The target is small ribosomal subunit protein bS6 from the Patescibacteria group, possibly just one domain of it. The site is a face of its beta sheet and the adjoining loops, and the binder is an antibody Fv.

Target sequence: MSIYEFALVLREEAGKSEAELKKIAAEIVSKVKGKITSINSLGLKQLSYPVKKALKGWVLFMEIEAEGSEMKSLDRNLKINDQVLRNLIIKKE

Starting binder: VH: EVQLVESGGGLVKPGGSLKLSCAASGFTVDDFAMSWVRQTPEKRLELVAHIQALVTTSYYPDTVKGRFTISRDNAKNTLYLQMSSLKSEDTAMYYCTRAGGTGRRLAYWGQGTTLTVSS VL: DIVMTQSHKFMSTSVGDRVSITCKASQDISSRLAWYQQRPGQSPKLLIYSASNRYTGVPDRFTGSGSGTDFTFTISSVQAEDLAVYYCQQNYGFLPTFGGGTKLEIK

This is the structural model for those sequences.
């Protein structure tokens, strides 16, 4: 088990509240047997550049505990999820 | 290897303008929160500009608000600090910094570039 | 604006000694505090984040403690290379602010 920093940008349409967006994030992390150890939601924010034609997105910054062997699966799961505009996974060191 | 190389410092008269650059390598500048931190001749540290990862949101202390602008050029992988209406108290070493992750802990620092504002 | 105060600008010590540097915040910042080392002629280097977590590659002799308003940075056995200025920094507010620094001199 290692600690990762995990940023997630979700489509504006993905939910109506920060609670719904946090639930989506929790489901994504649980699919790779991870645990969210901290979560910070910035709310709906202007993106640095358009992503899949979206100009805004729900921005979540997390710390997660997960097995290193699951990180490639997490990345693939995020790329096929149509609610996910961007993601970033960094091993915390 | 994360590397940050500042440039563009120099001698400027009060009221002048100058643009600092920070060439980044080993990471994509949009993916991390980045900041400009200055160190005065008295060795005091002050963060003068902060830009969040992934978004355009930026923050400035009142000492420079309205005069300094932080920005990125993703194509050049470069962070900028545009400074205008410069004052003698802006004289400092200016460091480019990157967060260790998504937060505001400043894990990576460049070597700095010097700004002197003098008549 | 959160003011960070390091009450000692200078501290003198000897190799092998235990030394502690203090930092006070003007308001409760929870544990959102970092410590930086700046050796002569070098850029600052992150040592401690979140009040007590050592950054990657930082030796065990460096520790941090505290929460709320009162924070302490400790070197358990000072080495010659620890000659530096040490800065605390809060990241609780939207804009981080730094303490004035404490210069550690080695006899």

Numbering runs sequentially along each chain. Binder residues are marked heavy or light, and all others belong to the target. Initially, heavy CDR-H1 and CDR-H2 lie against S48, R86 and L88, while CDR-H3 reaches E5 and F61.

All structures and outcomes here are computed predictions, with no binding measurements behind them. Each mutant is compared with the template, the best design up to that point.

## Heavy G101R

Heavy G101R ranks about level with the template and is not kept. The CDR-H3 glycine only grazes E5 and I90, whereas arginine packs against F61 and L88 and makes a backbone hydrogen bond to E5. Heavy T102 trades a hydrogen bond to E5 for one to E63. The added contacts bring no net benefit.

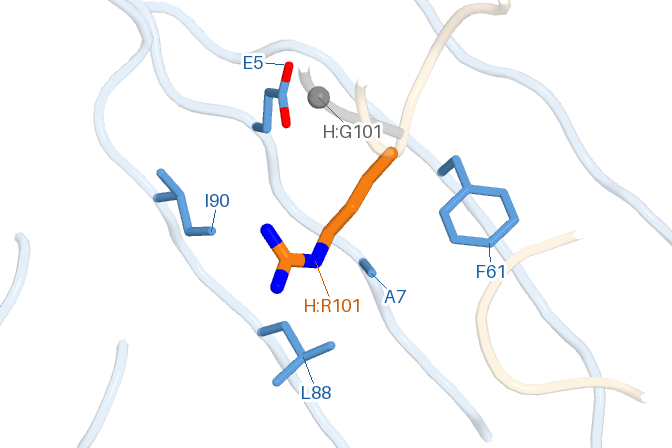
Heavy G101R near target E5, F61 and L88 (blue), with the old binder laid onto the new pose, the old residue in gray and the new in orange. Throughout, dashed lines are the polar contacts of just the one model drawn; the discussion ignores those that don't recur across predictions.

## Heavy R105T

Predicted binding is essentially unchanged by heavy R105T, so the template stays. The arginine forms a salt bridge with E5 but also sits near the positive K92. Threonine makes no lasting contact, and losing an attraction together with a repulsion may roughly cancel out.

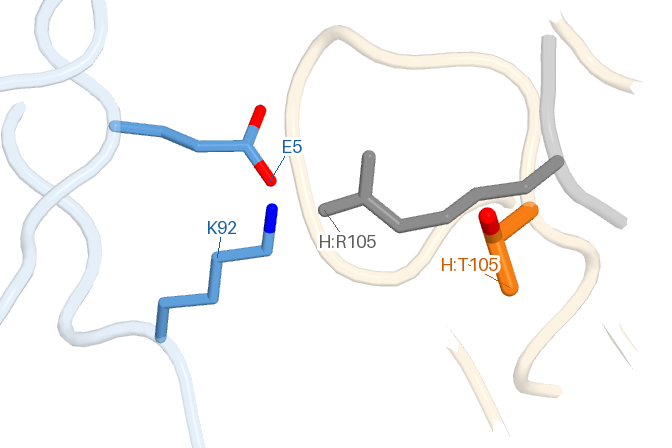
Heavy R105T with target E5 and K92.

## Light Y49L

Light Y49L leaves the ranking much as it was and is set aside. This framework tyrosine rests against K92, and leucine has no persistent contact with the target. The tyrosine's contribution appears small in this template.

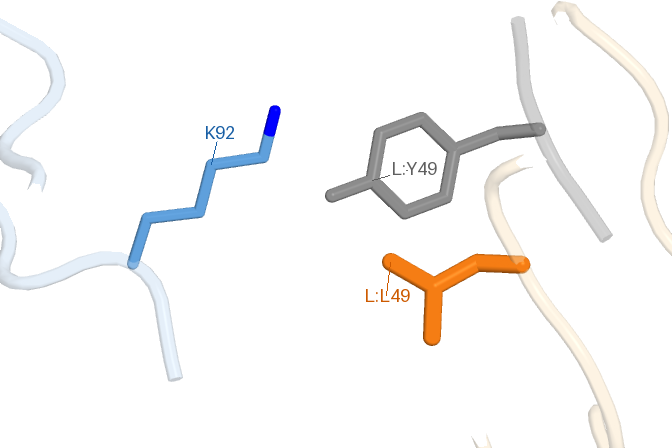
Light Y49L beside target K92.

## Heavy T57L

The predicted effect of heavy T57L is neutral, and threonine stays. Leucine turns a glancing CDR-H2 contact with K45 into packing, but covering a flexible surface lysine probably offers little.

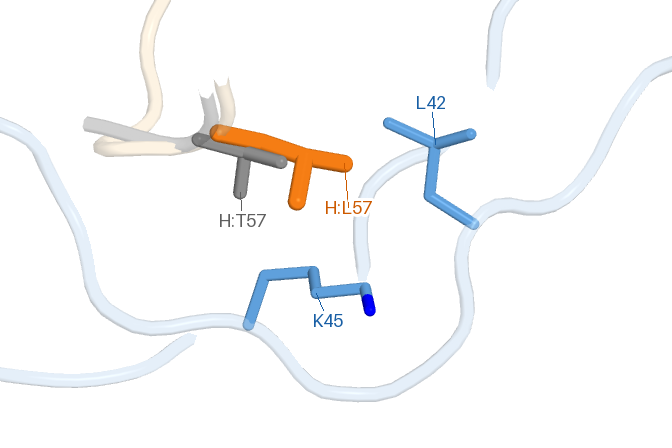
Heavy T57L with target L42 and K45.

## Heavy V55Y

Heavy V55Y ranks far worse and is dropped. The valine lies against K45 and L47, and its backbone hydrogen-bonds to S48. With tyrosine, the binder cannot be placed reliably, so its contacts are unknown. The ring may be too large for a spot where the backbone approaches the target so closely.

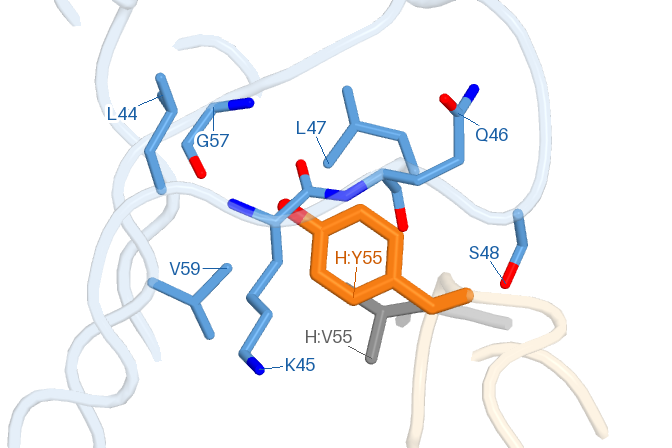
Heavy V55Y, laid onto the earlier design's pose, near target K45, L47 and S48.

## Heavy G101L

Heavy G101L is predicted to boost binding and becomes the template. Where glycine hardly reached the target, leucine packs against E5, F6, F61, L88 and I90 and makes a backbone hydrogen bond to E5. In exchange, E5 loses its backbone hydrogen bond with heavy T102 and its salt bridge with heavy R105.

Arginine reached part of this patch without improving the ranking. Leucine probably does better because it fills the largely hydrophobic surface more fully and brings no charge into it.

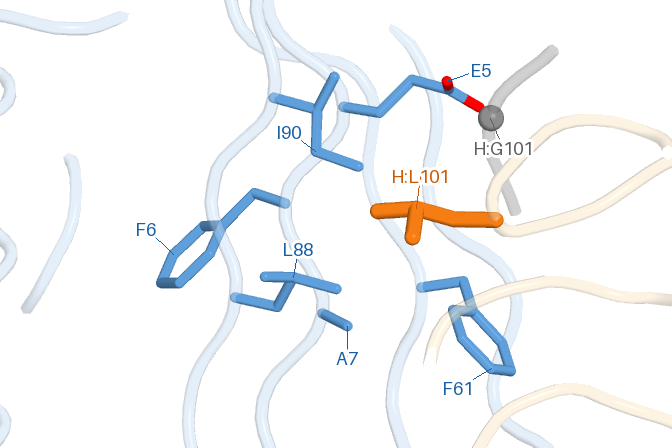
Heavy G101L among target E5, F6, F61, L88 and I90.

## Heavy T102F

With heavy T102F, the design ranks far higher, and the substitution joins heavy L101 in the template. Threonine packs against F61, while phenylalanine keeps that contact and extends to N40. Light Y49 also picks up contact with K92. A broad, flat ring likely covers this part of the sheet better than a short polar side chain.

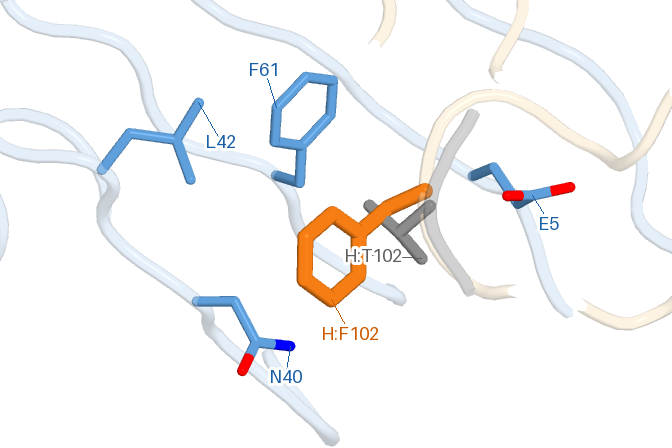
Heavy T102F with target E5, N40, L42 and F61.

## Heavy G100T

Predicted binding is sharply reduced by heavy G100T, so glycine stays. Threonine turns a marginal contact with E5 into a hydrogen bond. However, heavy F102 shifts from N40 toward E5 and M62, and heavy L54 loses contact with F61. The loop may need glycine's small size or backbone freedom to seat its neighbors.

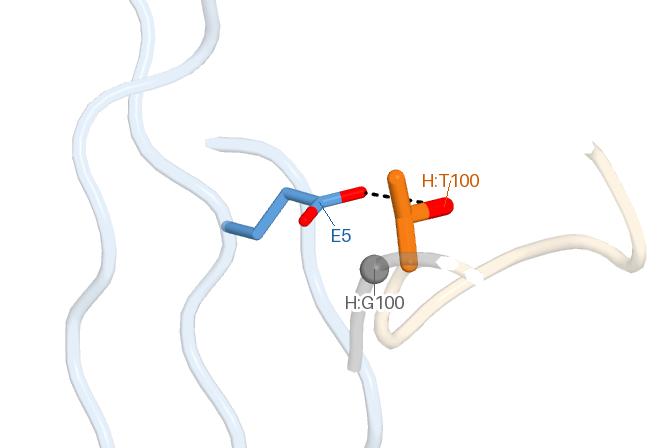
Heavy G100T beside target E5.

## Heavy R105K

Heavy R105K ranks lower and is not adopted. In this template, the arginine packs against K92 despite their like charges. Lysine keeps the unfavorable proximity without the packing, which may explain the decline. Threonine, tolerated on the earlier template, had removed the charge altogether. Elsewhere, heavy L54 loses F61, while heavy V55 gains K45 and heavy L101 gains A7.

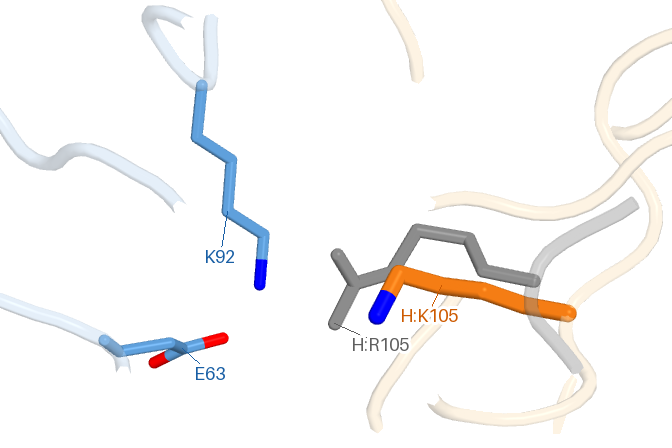
Heavy R105K with target E63 and K92.

## Light Y55N

The predicted effect of light Y55N is negative, and the template is retained. Neither residue at this CDR-L2 position touches the target consistently. Heavy V55 gains packing with K45, and heavy T56 gains a backbone hydrogen bond with Q46, so the contacts do not explain the decline.

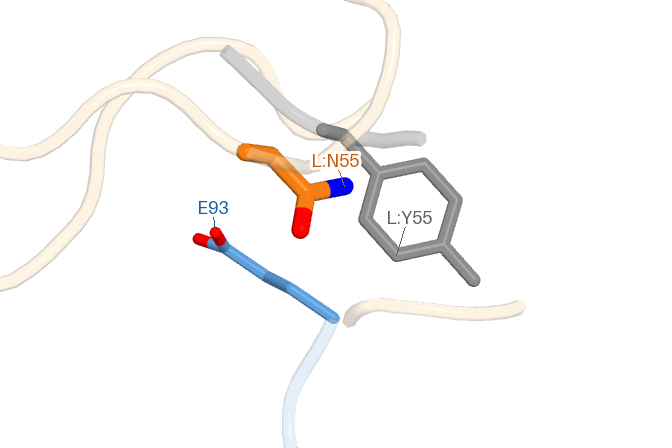
Light Y55N near target E93.

## Heavy D30Y

Heavy D30Y is predicted to diminish binding and is discarded. The CDR-H1 aspartate hydrogen-bonds to S48, packs against target Y49 and forms a salt bridge with R86. Tyrosine packs against S48 and target Y49 but loses both polar interactions. A restored salt bridge between heavy R105 and E5 apparently cannot compensate.

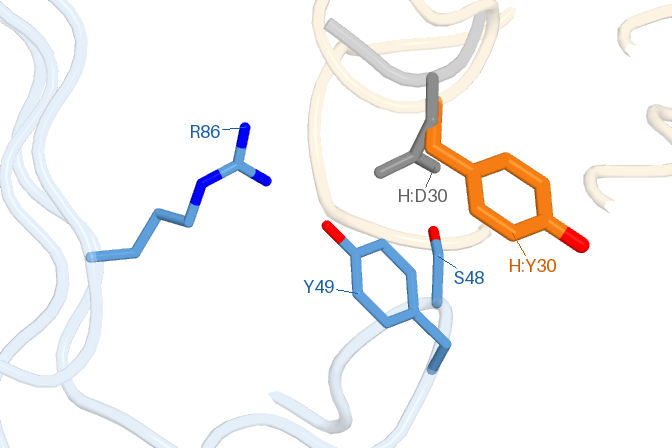
Heavy D30Y with target S48, Y49 and R86.

## Heavy F102P

Heavy F102P ranks far lower, leaving phenylalanine in place. Proline still meets F61 but, like the original threonine, does not reach N40. This supports the value of a large side chain here, although proline may also distort the loop.

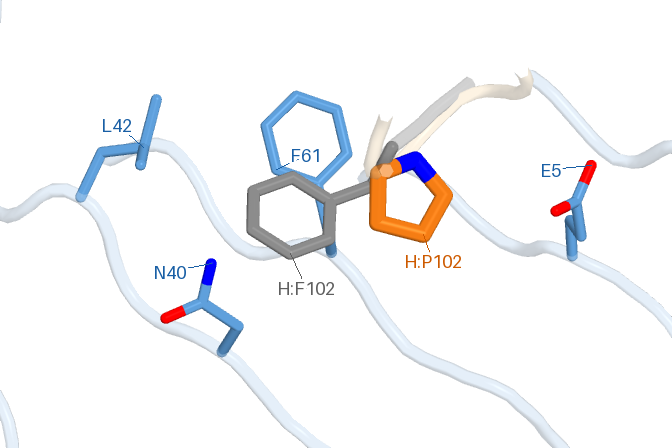
Heavy F102P with target E5, N40, L42 and F61.

## Heavy F102Y

Predicted binding is improved by heavy F102Y, which is carried forward. Tyrosine packs against N40 and F61 just as phenylalanine does, and no hydrogen bond appears for its hydroxyl. Heavy V55 gains packing with L42 and K45, and light Y55 now meets E93. The benefit may come from a small adjustment in how the whole Fv sits.

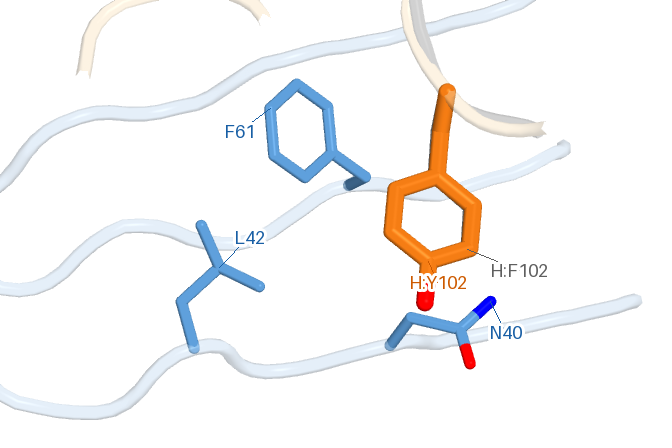
Heavy F102Y with target N40, L42 and F61.

## Heavy D30K

The predicted effect of heavy D30K is strongly negative, so aspartate remains. Lysine keeps contact with target Y49 but loses the hydrogen bond to S48 and puts a positive charge beside R86. Heavy V55 and heavy R72 also lose their hydrogen bonds to S48. Tyrosine had already removed the salt bridge, and lysine seems to add repulsion and disturb the surrounding network as well.

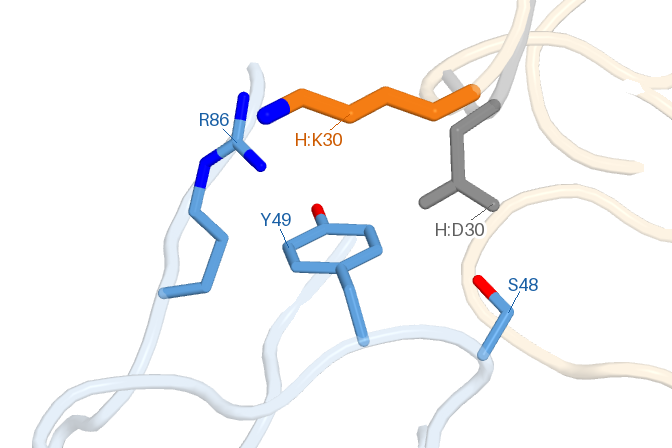
Heavy D30K with target S48, Y49 and R86.

## Heavy Q52T

Heavy Q52T ranks much worse and is not retained. The CDR-H2 glutamine packs against L42, whereas threonine meets K35 in a different binding pose. Glutamine may help hold the original arrangement, but with the whole binder repositioned, the decline cannot be assigned to one contact.

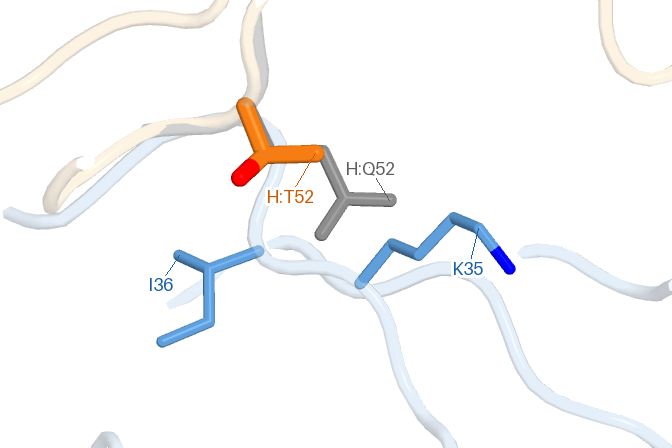
Heavy Q52T near target K35 and I36, with the old binder laid onto the new pose.

## Heavy D31F

Predicted binding is reduced with heavy D31F, and the template stands. Aspartate forms a salt bridge with R86 and packs against L88. Phenylalanine packs against both but cannot pair with the charge, and heavy D30 loses contact with target Y49. As at the neighboring position, an acid appears to suit R86 better than a ring.

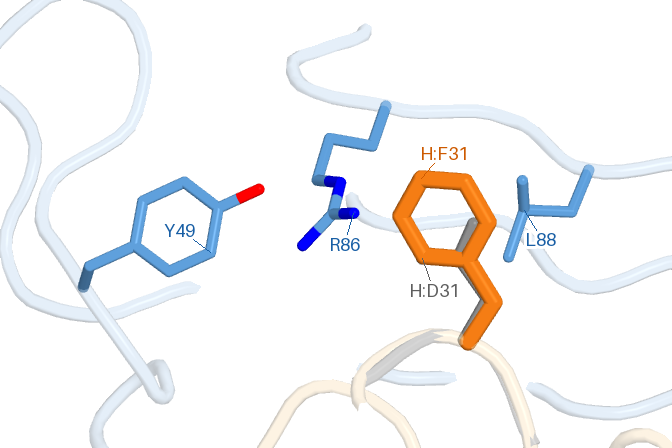
Heavy D31F with target Y49, R86 and L88.

## What the predictions favor

The best design carries heavy G101L and T102Y. It ranks far better than the starting binder, and its interface is predicted with confidence.

Final binder: VH: EVQLVESGGGLVKPGGSLKLSCAASGFTVDDFAMSWVRQTPEKRLELVAHIQALVTTSYYPDTVKGRFTISRDNAKNTLYLQMSSLKSEDTAMYYCTRAGLYGRRLAYWGQGTTLTVSS VL: DIVMTQSHKFMSTSVGDRVSITCKASQDISSRLAWYQQRPGQSPKLLIYSASNRYTGVPDRFTGSGSGTDFTFTISSVQAEDLAVYYCQQNYGFLPTFGGGTKLEIK

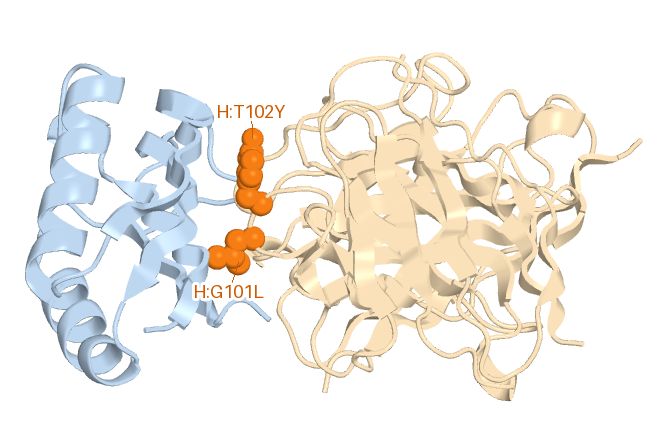
The final complex, with the target in pale blue, the binder in pale orange and the side chains that differ from the start as orange spheres.

The predictions favor covering the target's hydrophobic sheet face with CDR-H3. Leucine at heavy 101 fills the patch around F61, L88 and I90, and an aromatic residue at heavy 102, preferably tyrosine, spans F61 and N40. Beside this patch, R86 favors aspartates at heavy 30 and 31. S48 is held by hydrogen bonds from heavy D30, heavy R72 and the backbone of heavy L54 and V55.

Heavy G100, Q52 and V55 are best kept, as are heavy R105 rather than lysine and light Y55 rather than asparagine. The predictions argue against positive charge beside R86, added bulk at heavy 55 or 100, and proline at heavy 102. An extra contact alone, such as packing against K45 from heavy 57, need not improve predicted binding.